User: A lone arginine is the only charged residue in an otherwise largely hydrophobic site on a bacterial 2-dehydro-3-deoxy-phosphogluconate aldolase. I have a nanobody design directed at that site.

Target: MTISPKAASLRAREICALAPIVPVLVVDDVTTARPLAEALIAGGLPSLEVTLRTPAAIEVIRVMSGVPDGHVGAGTLITPEDVRAAKEAGATFGASPGATDELLAACEAEDFPLLPGGRD

Starting nanobody: EVQLVESGGGQVETGGSLRLSCQASGSLSSFILVAWFRQRPGKEREFVATIIIGRGFTTYGSSVKGRFTISRDNAKSTVYLQMNSLKPEDTAVYYCYANERYGGSWGQGTQVTVSS

This is the structural model for those sequences.
């Protein structure tokens, strides 16, 4: 027995209703990562963009990736190594202030979605 | 470079009320959300309440729902946390967090102590 077409349609609407607002997080203190992710998800902002601008950023992504019902991405992607590190930590999307051909190729190679709209 | 300053903390007896304020150095309209967190003695920082600035949508942690209310005053660039029916378990440092499009800021915290 397969899932009904109405149930599948409601699932798609739920995903779209998560909205395109993606808060950008600059987190220096890993101990705040989990409560911050929980608060944002509970507040209706389940897509979370963690910038790679702090030494803690990769570990923050790893912690936030463990919080249910959220979708963690990496911001300020510059190099192919950034893409690999973010994906390994559990990010499922990225953003860049200016995507080079090299970065775009790396995202394609890793099957890693790059969101539009990053600016310098 | 937005600064957040919490105030309104203090000592209060069980069952009492306090109102915390988080005043921003700039317009609230520049934020996506403002949230209150707290850190109880010996515990990690935990979520208390969130307001989405553009929509006015609010959400609360399960331990405070029904007792605490988050609100805002755009003219004063201030977000409030009204805390009613306070319990000793609410004793904590309360922190304000605000997120703009390109980052976020934490306040320095204000102590709330609820005595038996």
């Amino acid at each position: 027995m397969t899932i009904s077409p109405k149930a599948a349609s409601l699932r798609a609407r739920e995903i779209c209703a998560l909205a395109p607002i993606v808060p950008v997080l600059v987190v220096d203190d890993v101990t705040t990562a989990r409560p911050l992710a929980e608060a944002l998800i509970a507040g209706g902002l389940p897509s979370l963009e963690v910038t790679l601008r702090t030494p803690a950023a990769i570990e923050v992504i790893r912690v936030m990736s463990g919080v249910p019902d959220g979708h963690v991405g990496a911001g300020t992607l510059i190099t192919p190594e950034d893409v690999r590190a973010a994906k390994e930590a559990g990010a499922t999307f990225g953003a860049s202030p200016g995507a080079t051909d090299e970065l775009l190729a790396a995202c394609e190679a890793e099957d890693f979605p790059l969101l539009p709209g990053g600016r310098d | 470079e937005v600064q957040l300053v919490e105030s309104g903390g203090g000592q209060v007896e069980t069952g009492g009320s306090l109102r915390l304020s988080c005043q921003a150095s700039g317009s609230l309209s520049s934020f996506i959300l403002v949230a209150w967190f707290r850190q109880r003695p010996g515990k990690e920082r935990e979520f208390v309440a969130t307001i989405i600035i553009g929509r006015g949508f609010t959400t609360y942690g399960s331990s405070v729902k029904g007792r605490f209310t988050i609100s805002r005053d755009n003219a004063k660039s201030t977000v409030y946390l009204q805390m009613n029916s306070l319990k000793p378990e609410d004793t904590a440092v309360y922190y304000c967090y605000a997120n703009e499009r390109y980052g976020g800021s934490w306040g320095q915290g204000t102590q709330v102590t609820v005595s038996s």

How does it sit there?

Advisor: Its framework and CDR2 cover a target helix spanning Thr31 to Gly43, while CDR1 and CDR3 reach the target's Ile21 to Val24. Numbering is sequential along each chain, not an antibody scheme. Every structure and change in binding here is predicted, not measured. Each variant is compared with the parent sequence, meaning the best design so far.

User: The binder's Thr59, in CDR2, grazes the target's Ala42 and Gly43. Which way does predicted binding move with leucine in its place?

Advisor: Downward. No reliable pose emerges, so the cause is uncertain, but leucine may be too bulky against the helix end.

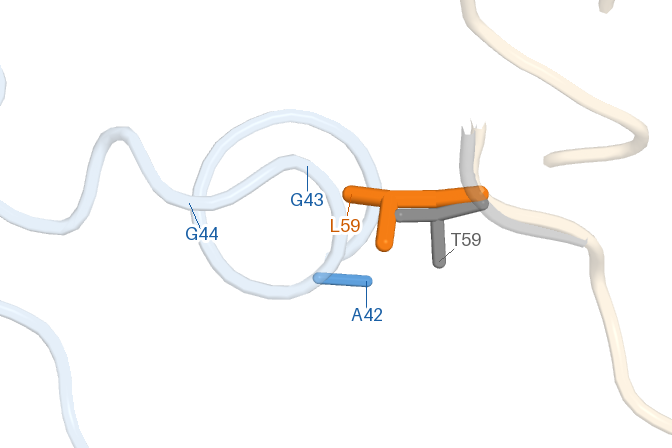
Leucine (orange) in place of Thr59 (gray), overlaid on the parent's pose near target Ala42 and Gly43 (blue). The close-ups each come from a single predicted structure, whose polar contacts are dashed; only those that persist from model to model count as bonds in the text.

User: Leu33, in CDR1, rests on the target's Leu40. What is the verdict on lysine there?

Advisor: Strongly detrimental in the prediction, with no convincing bound arrangement. Burying a charge against a hydrophobic surface is the likely cost.

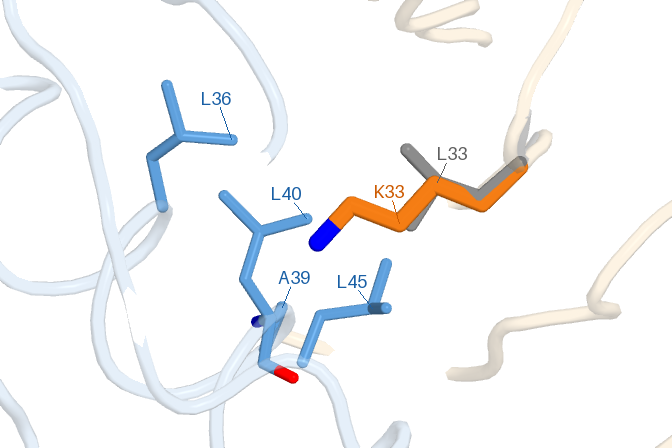
Lysine in place of Leu33, overlaid on the parent's pose near target Leu40 and Leu45.

User: Tyr97, at the base of CDR3, leans on the target's Leu36. Is valine in its place an improvement?

Advisor: No, it is a predicted step backward. The docking becomes uncertain, perhaps because valine is too short to cover Leu36.

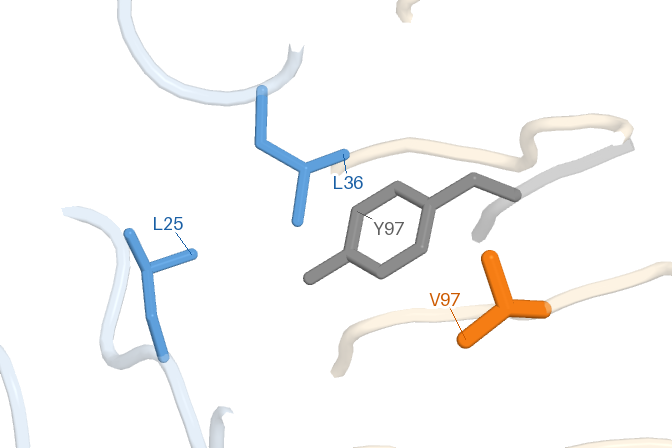
Valine in place of Tyr97, with target Leu25 and Leu36.

User: Asn99, in CDR3, hydrogen-bonds to the backbone of the target's Val24. Does arginine in its place leave binding intact?

Advisor: No, it severely impairs predicted binding, and the nanobody finds no dependable placement. A long, charged side chain probably fits poorly among these nonpolar target residues.

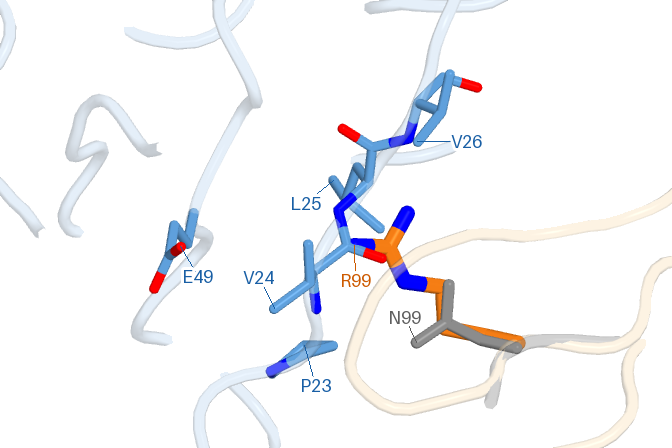
Arginine in place of Asn99, overlaid on the parent's pose near target Pro23, Val24 and Leu25.

User: Ile52, in CDR2, only brushes the target's Gly43 and Leu45. Does valine there make the binder stick better?

Advisor: Yes, predicted binding improves greatly. Valine settles onto Gly43, while the binder's Leu33 gains the target's Leu45 and its Phe47 gains Ala42. Removing one carbon may let the surfaces close together. Val52 joins the parent sequence.

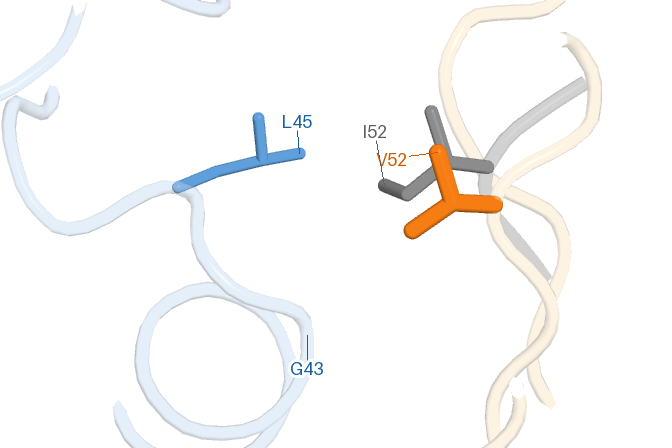
Valine in place of Ile52, with target Gly43 and Leu45.

User: Ile32, in CDR1, now touches the target's Leu45. Is phenylalanine in its place tolerated?

Advisor: No, much of the predicted affinity is lost. The ring lies on the target's Ile21 and Pro23 without engaging Leu45, and the binder's Thr59 loses a hydrogen bond to Ala42. The extra bulk may disturb how the nanobody seats.

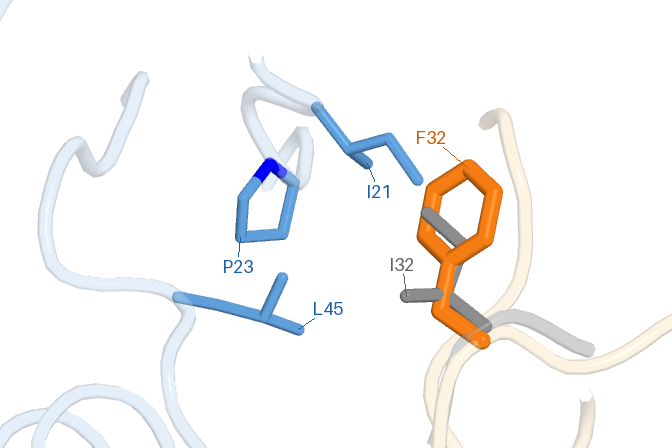
Phenylalanine in place of Ile32, with target Ile21, Pro23 and Leu45.

User: In the parent sequence, Thr59 sits against the target's Ala42 and hydrogen-bonds to its backbone. Where does tyrosine there take binding?

Advisor: Sharply downward in the prediction, leaving no trustworthy pose. Tyrosine has a hydroxyl too, but probably holds it too far out to replace threonine's.

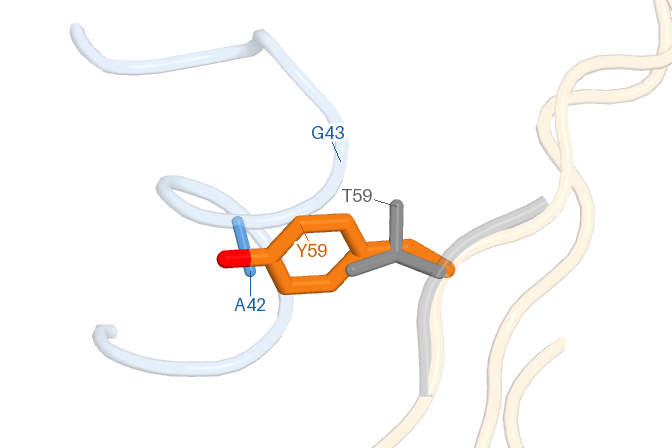
Tyrosine in place of Thr59, overlaid on the parent's pose near target Ala42 and Gly43.

User: Thr50, in CDR2, contacts the target's Ala39. What is the verdict on valine in its place?

Advisor: Very detrimental to modelled binding. Valine hardly reaches Ala39, and the pose shifts: the binder's Phe37 moves from the target's Pro35 and Ala39 to Thr32, and its Leu33 leaves Leu45. The two side chains are similar in shape, which suggests the hydroxyl matters, though the contacts do not show why.

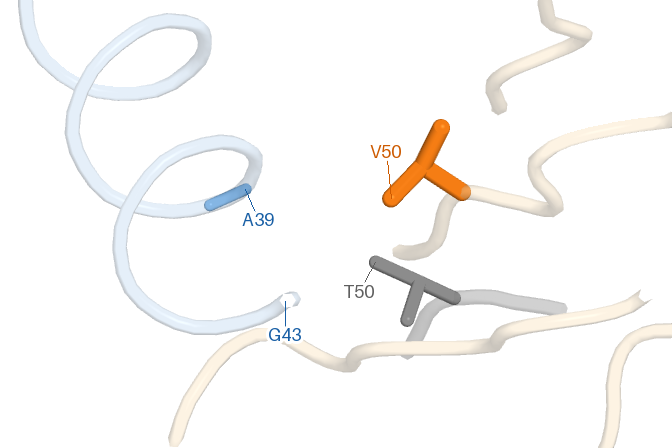
Valine in place of Thr50, with target Ala39 and Gly43.

User: Tyr102, in CDR3, lies against the target's arginine, Arg119. Does tryptophan there improve on the parent sequence?

Advisor: Yes, it is a predicted improvement. Tryptophan keeps Arg119 and adds the target's Val24. Its broader ring plausibly bridges the two, and aromatic faces suit arginine's flat, charged group. Trp102 is carried forward.

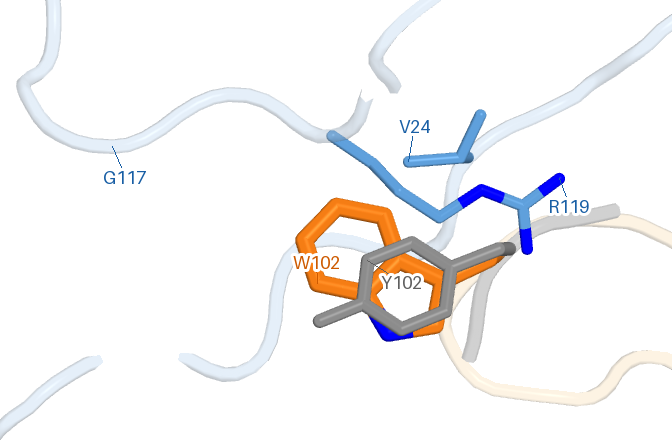
Tryptophan in place of Tyr102, with target Val24 and Arg119.

User: Does tryptophan in place of Thr59, with its packing and hydrogen bond at the target's Ala42, leave binding intact?

Advisor: No, predicted binding suffers badly. The ring touches Ala39 and Ala42, but the hydrogen bond is gone, and the binder's Phe37 and Leu33 lose contacts. Three larger residues have now fared worse here, suggesting there is little room.

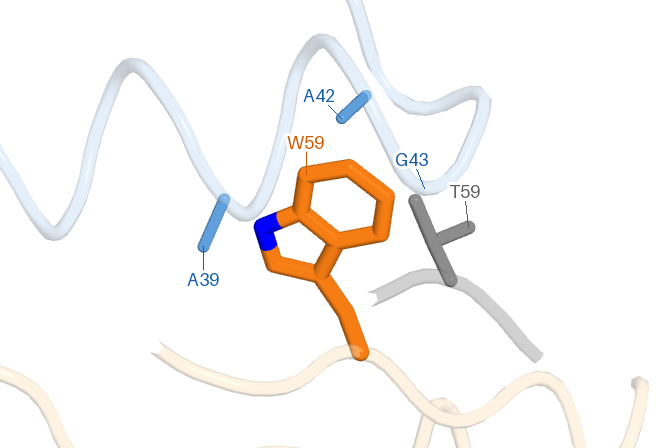
Tryptophan in place of Thr59, with target Ala39, Ala42 and Gly43.

User: Gly104, in CDR3, just skims the target's Val24. Does glutamate there make the binder stick better?

Advisor: No, predicted binding is far worse. In a shifted pose, glutamate touches the target's Val27 and Asp28 and hydrogen-bonds to the backbone of Asp28 and Asp29. However, it sits near Asp28's negative charge, and the binder's Ile32 and Leu33 both lose Leu45. Repulsion and displacement probably outweigh the new bonds.

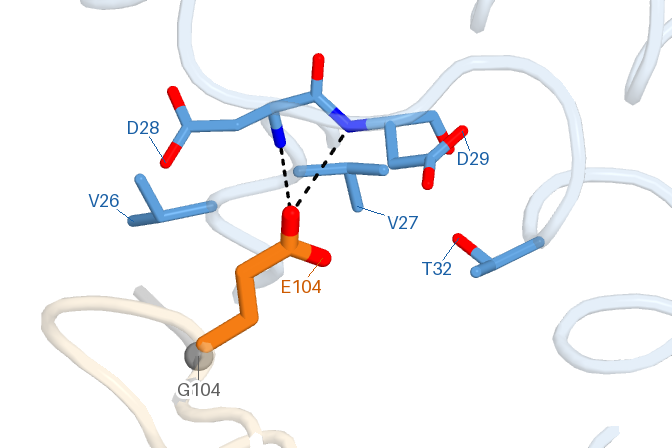
Glutamate in place of Gly104, with the parent overlaid on the new pose near target Val27, Asp28 and Asp29.

User: Trp102 spans the target's Val24 and Arg119. Is glycine in its place tolerated?

Advisor: No, predicted affinity drops. Glycine makes only a glancing contact with the target's Val26, and the neighboring binder residue, Arg101, loses its hydrogen bonds to the backbone of Val22 and Val24. The ring likely steadies the loop as well as covering surface.

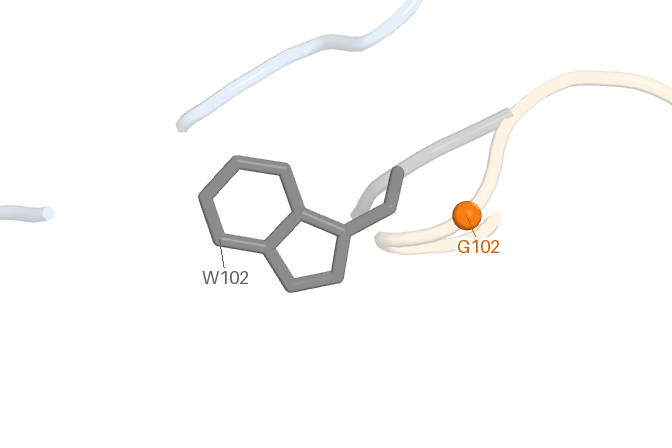
Glycine in place of Trp102, with the parent overlaid on the new pose and no target residue near enough to draw.

User: Gly103, in CDR3, forms a backbone-to-backbone hydrogen bond with the target's Val24. Which way does binding go with serine there?

Advisor: Steeply downward, by prediction. Serine loses that bond, the binder's Asn99 loses its own to Val24, and its Leu33 comes off Leu45. In this parent sequence, the loop may need glycine's flexibility to align with the target backbone.

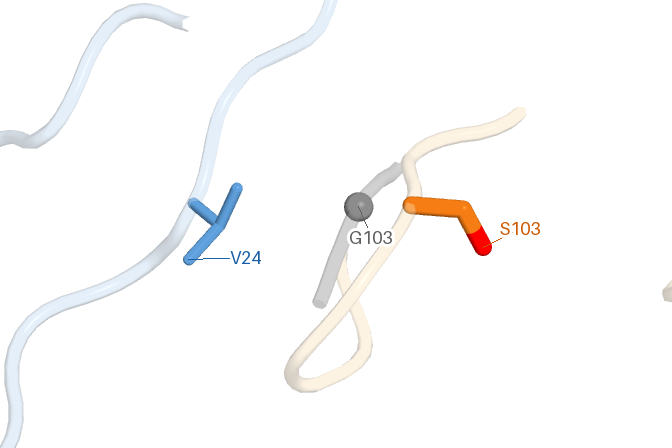
Serine in place of Gly103, with target Val24.

User: What is the verdict on glutamine in place of Asn99, which bonds to the target's Val24 backbone?

Advisor: Beneficial for predicted binding. Glutamine keeps the bond and adds packing against the target's Pro23 and Leu40, although the binder's Ile32 loses Ile21 and Pro23. One more methylene seems to provide reach without arginine's charge or bulk. Gln99 enters the parent sequence.

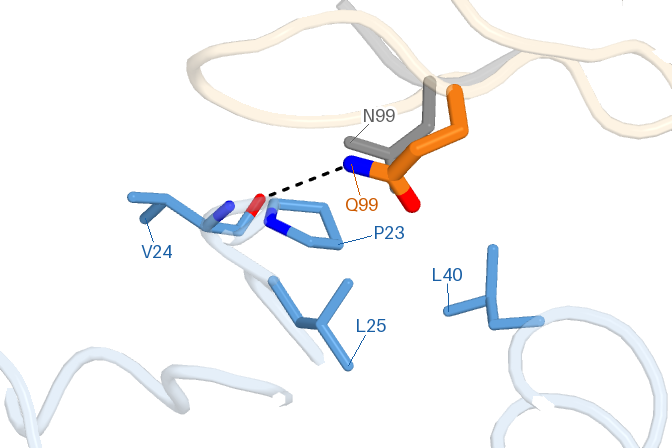
Glutamine in place of Asn99, with target Pro23, Val24 and Leu40.

User: Val52 rests on the target's Gly43. Is proline in its place an improvement?

Advisor: No, it is predicted to be on par. Proline touches Gly43 only lightly and the binder's Thr59 loses its hydrogen bond, but its Leu33 picks up Gly43, perhaps compensating. Valine stays.

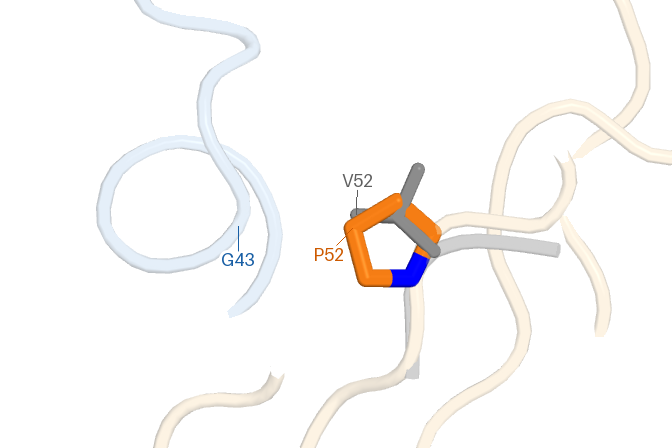
Proline in place of Val52, with target Gly43.

User: With Gln99 present, Gly103 still bonds to the target's Val24 backbone. Does serine in place of Gly103 leave binding intact in this setting?

Advisor: Yes, predicted binding is essentially untouched. Serine again loses the backbone bond, and merely grazes Val24 and Val26, but no other contacts go. Gln99 is the only difference from the earlier serine variant, so its added packing may hold the loop in place. Glycine is retained.

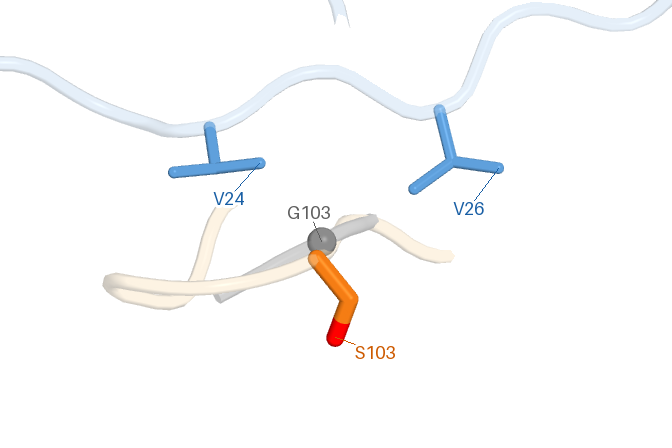
Serine in place of Gly103, with target Val24 and Val26.

User: Tyr97 still covers the target's Leu36. Does phenylalanine there make the binder stick better?

Advisor: No, computed binding stays roughly where it was, and tyrosine remains. Phenylalanine keeps the Leu36 contact. Taken with the valine variant, this suggests the ring matters and the hydroxyl is dispensable.

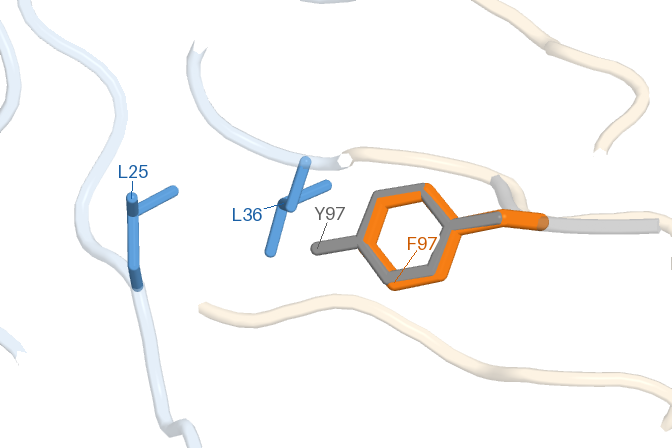
Phenylalanine in place of Tyr97, with target Leu25 and Leu36.

User: Leu33 lies against the target's Leu40 and Leu45. Is isoleucine in its place tolerated?

Advisor: Yes, with predicted affinity about the same. Isoleucine keeps Leu45 and trades Leu40 for Gly43. Unlike lysine, it preserves the hydrophobic character this spot appears to need. The parent sequence keeps leucine.

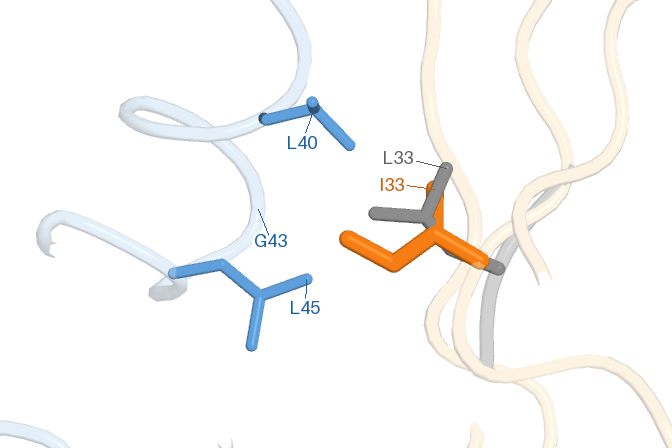
Isoleucine in place of Leu33, with target Leu40, Gly43 and Leu45.

User: Phe57, in CDR2, now makes only light contact with the target's Ala42 and Gly43. Which way does binding move with methionine there?

Advisor: Nowhere; the prediction stays flat. Methionine nestles against Gly43 and the binder's Ile32 regains Ile21, with no evident benefit. This position seems peripheral, and phenylalanine stays.

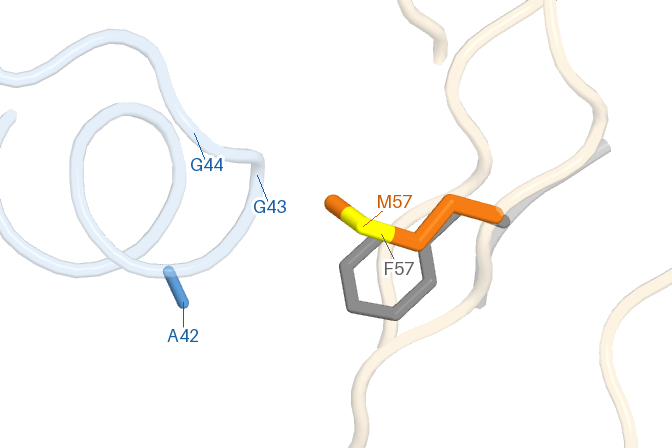
Methionine in place of Phe57, with target Ala42, Gly43 and Gly44.

User: Which design comes out best overall?

Advisor: The one with three replacements: valine in place of Ile52, glutamine in place of Asn99 and tryptophan in place of Tyr102. It is predicted to bind far better than the start, and its interface is modelled with confidence.

Final nanobody: EVQLVESGGGQVETGGSLRLSCQASGSLSSFILVAWFRQRPGKEREFVATIVIGRGFTTYGSSVKGRFTISRDNAKSTVYLQMNSLKPEDTAVYYCYAQERWGGSWGQGTQVTVSS

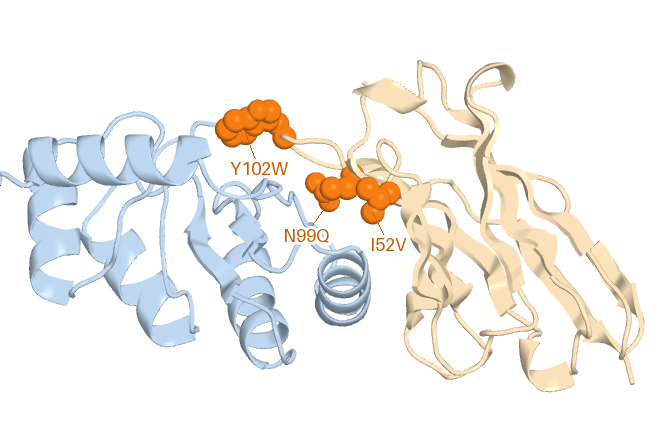
The final complex, with the target pale blue, the binder pale orange and the replaced side chains as orange spheres.

User: What does this target want from a binder?

Advisor: The predictions favor a close, largely hydrophobic fit along the target helix. The binder's Phe37, Phe47 and Trp106 cover it, an aromatic ring at 97 meets Leu36, and aliphatic side chains at 32 and 33 reach Leu45. Toward the helix end, CDR2 does best with compact residues: threonine at 50, valine or proline at 52, and threonine at 59, bonding to the Ala42 backbone.

In CDR3, they favor hydrogen bonds to the target backbone at Val22 and Val24, supplied by Gln99, Arg101 and Gly103. Position 99 suits a neutral amide long enough to pack as well, and 102 a broad ring spanning Val24 and Arg119.

They disfavor positive charge at 33 or 99, glutamate at 104 near the target's Asp28, extra bulk at 32 or 59, valine at 50, and loss of the rings at 97 or 102. Glycine is the safer choice at 103, where serine is tolerated only alongside Gln99.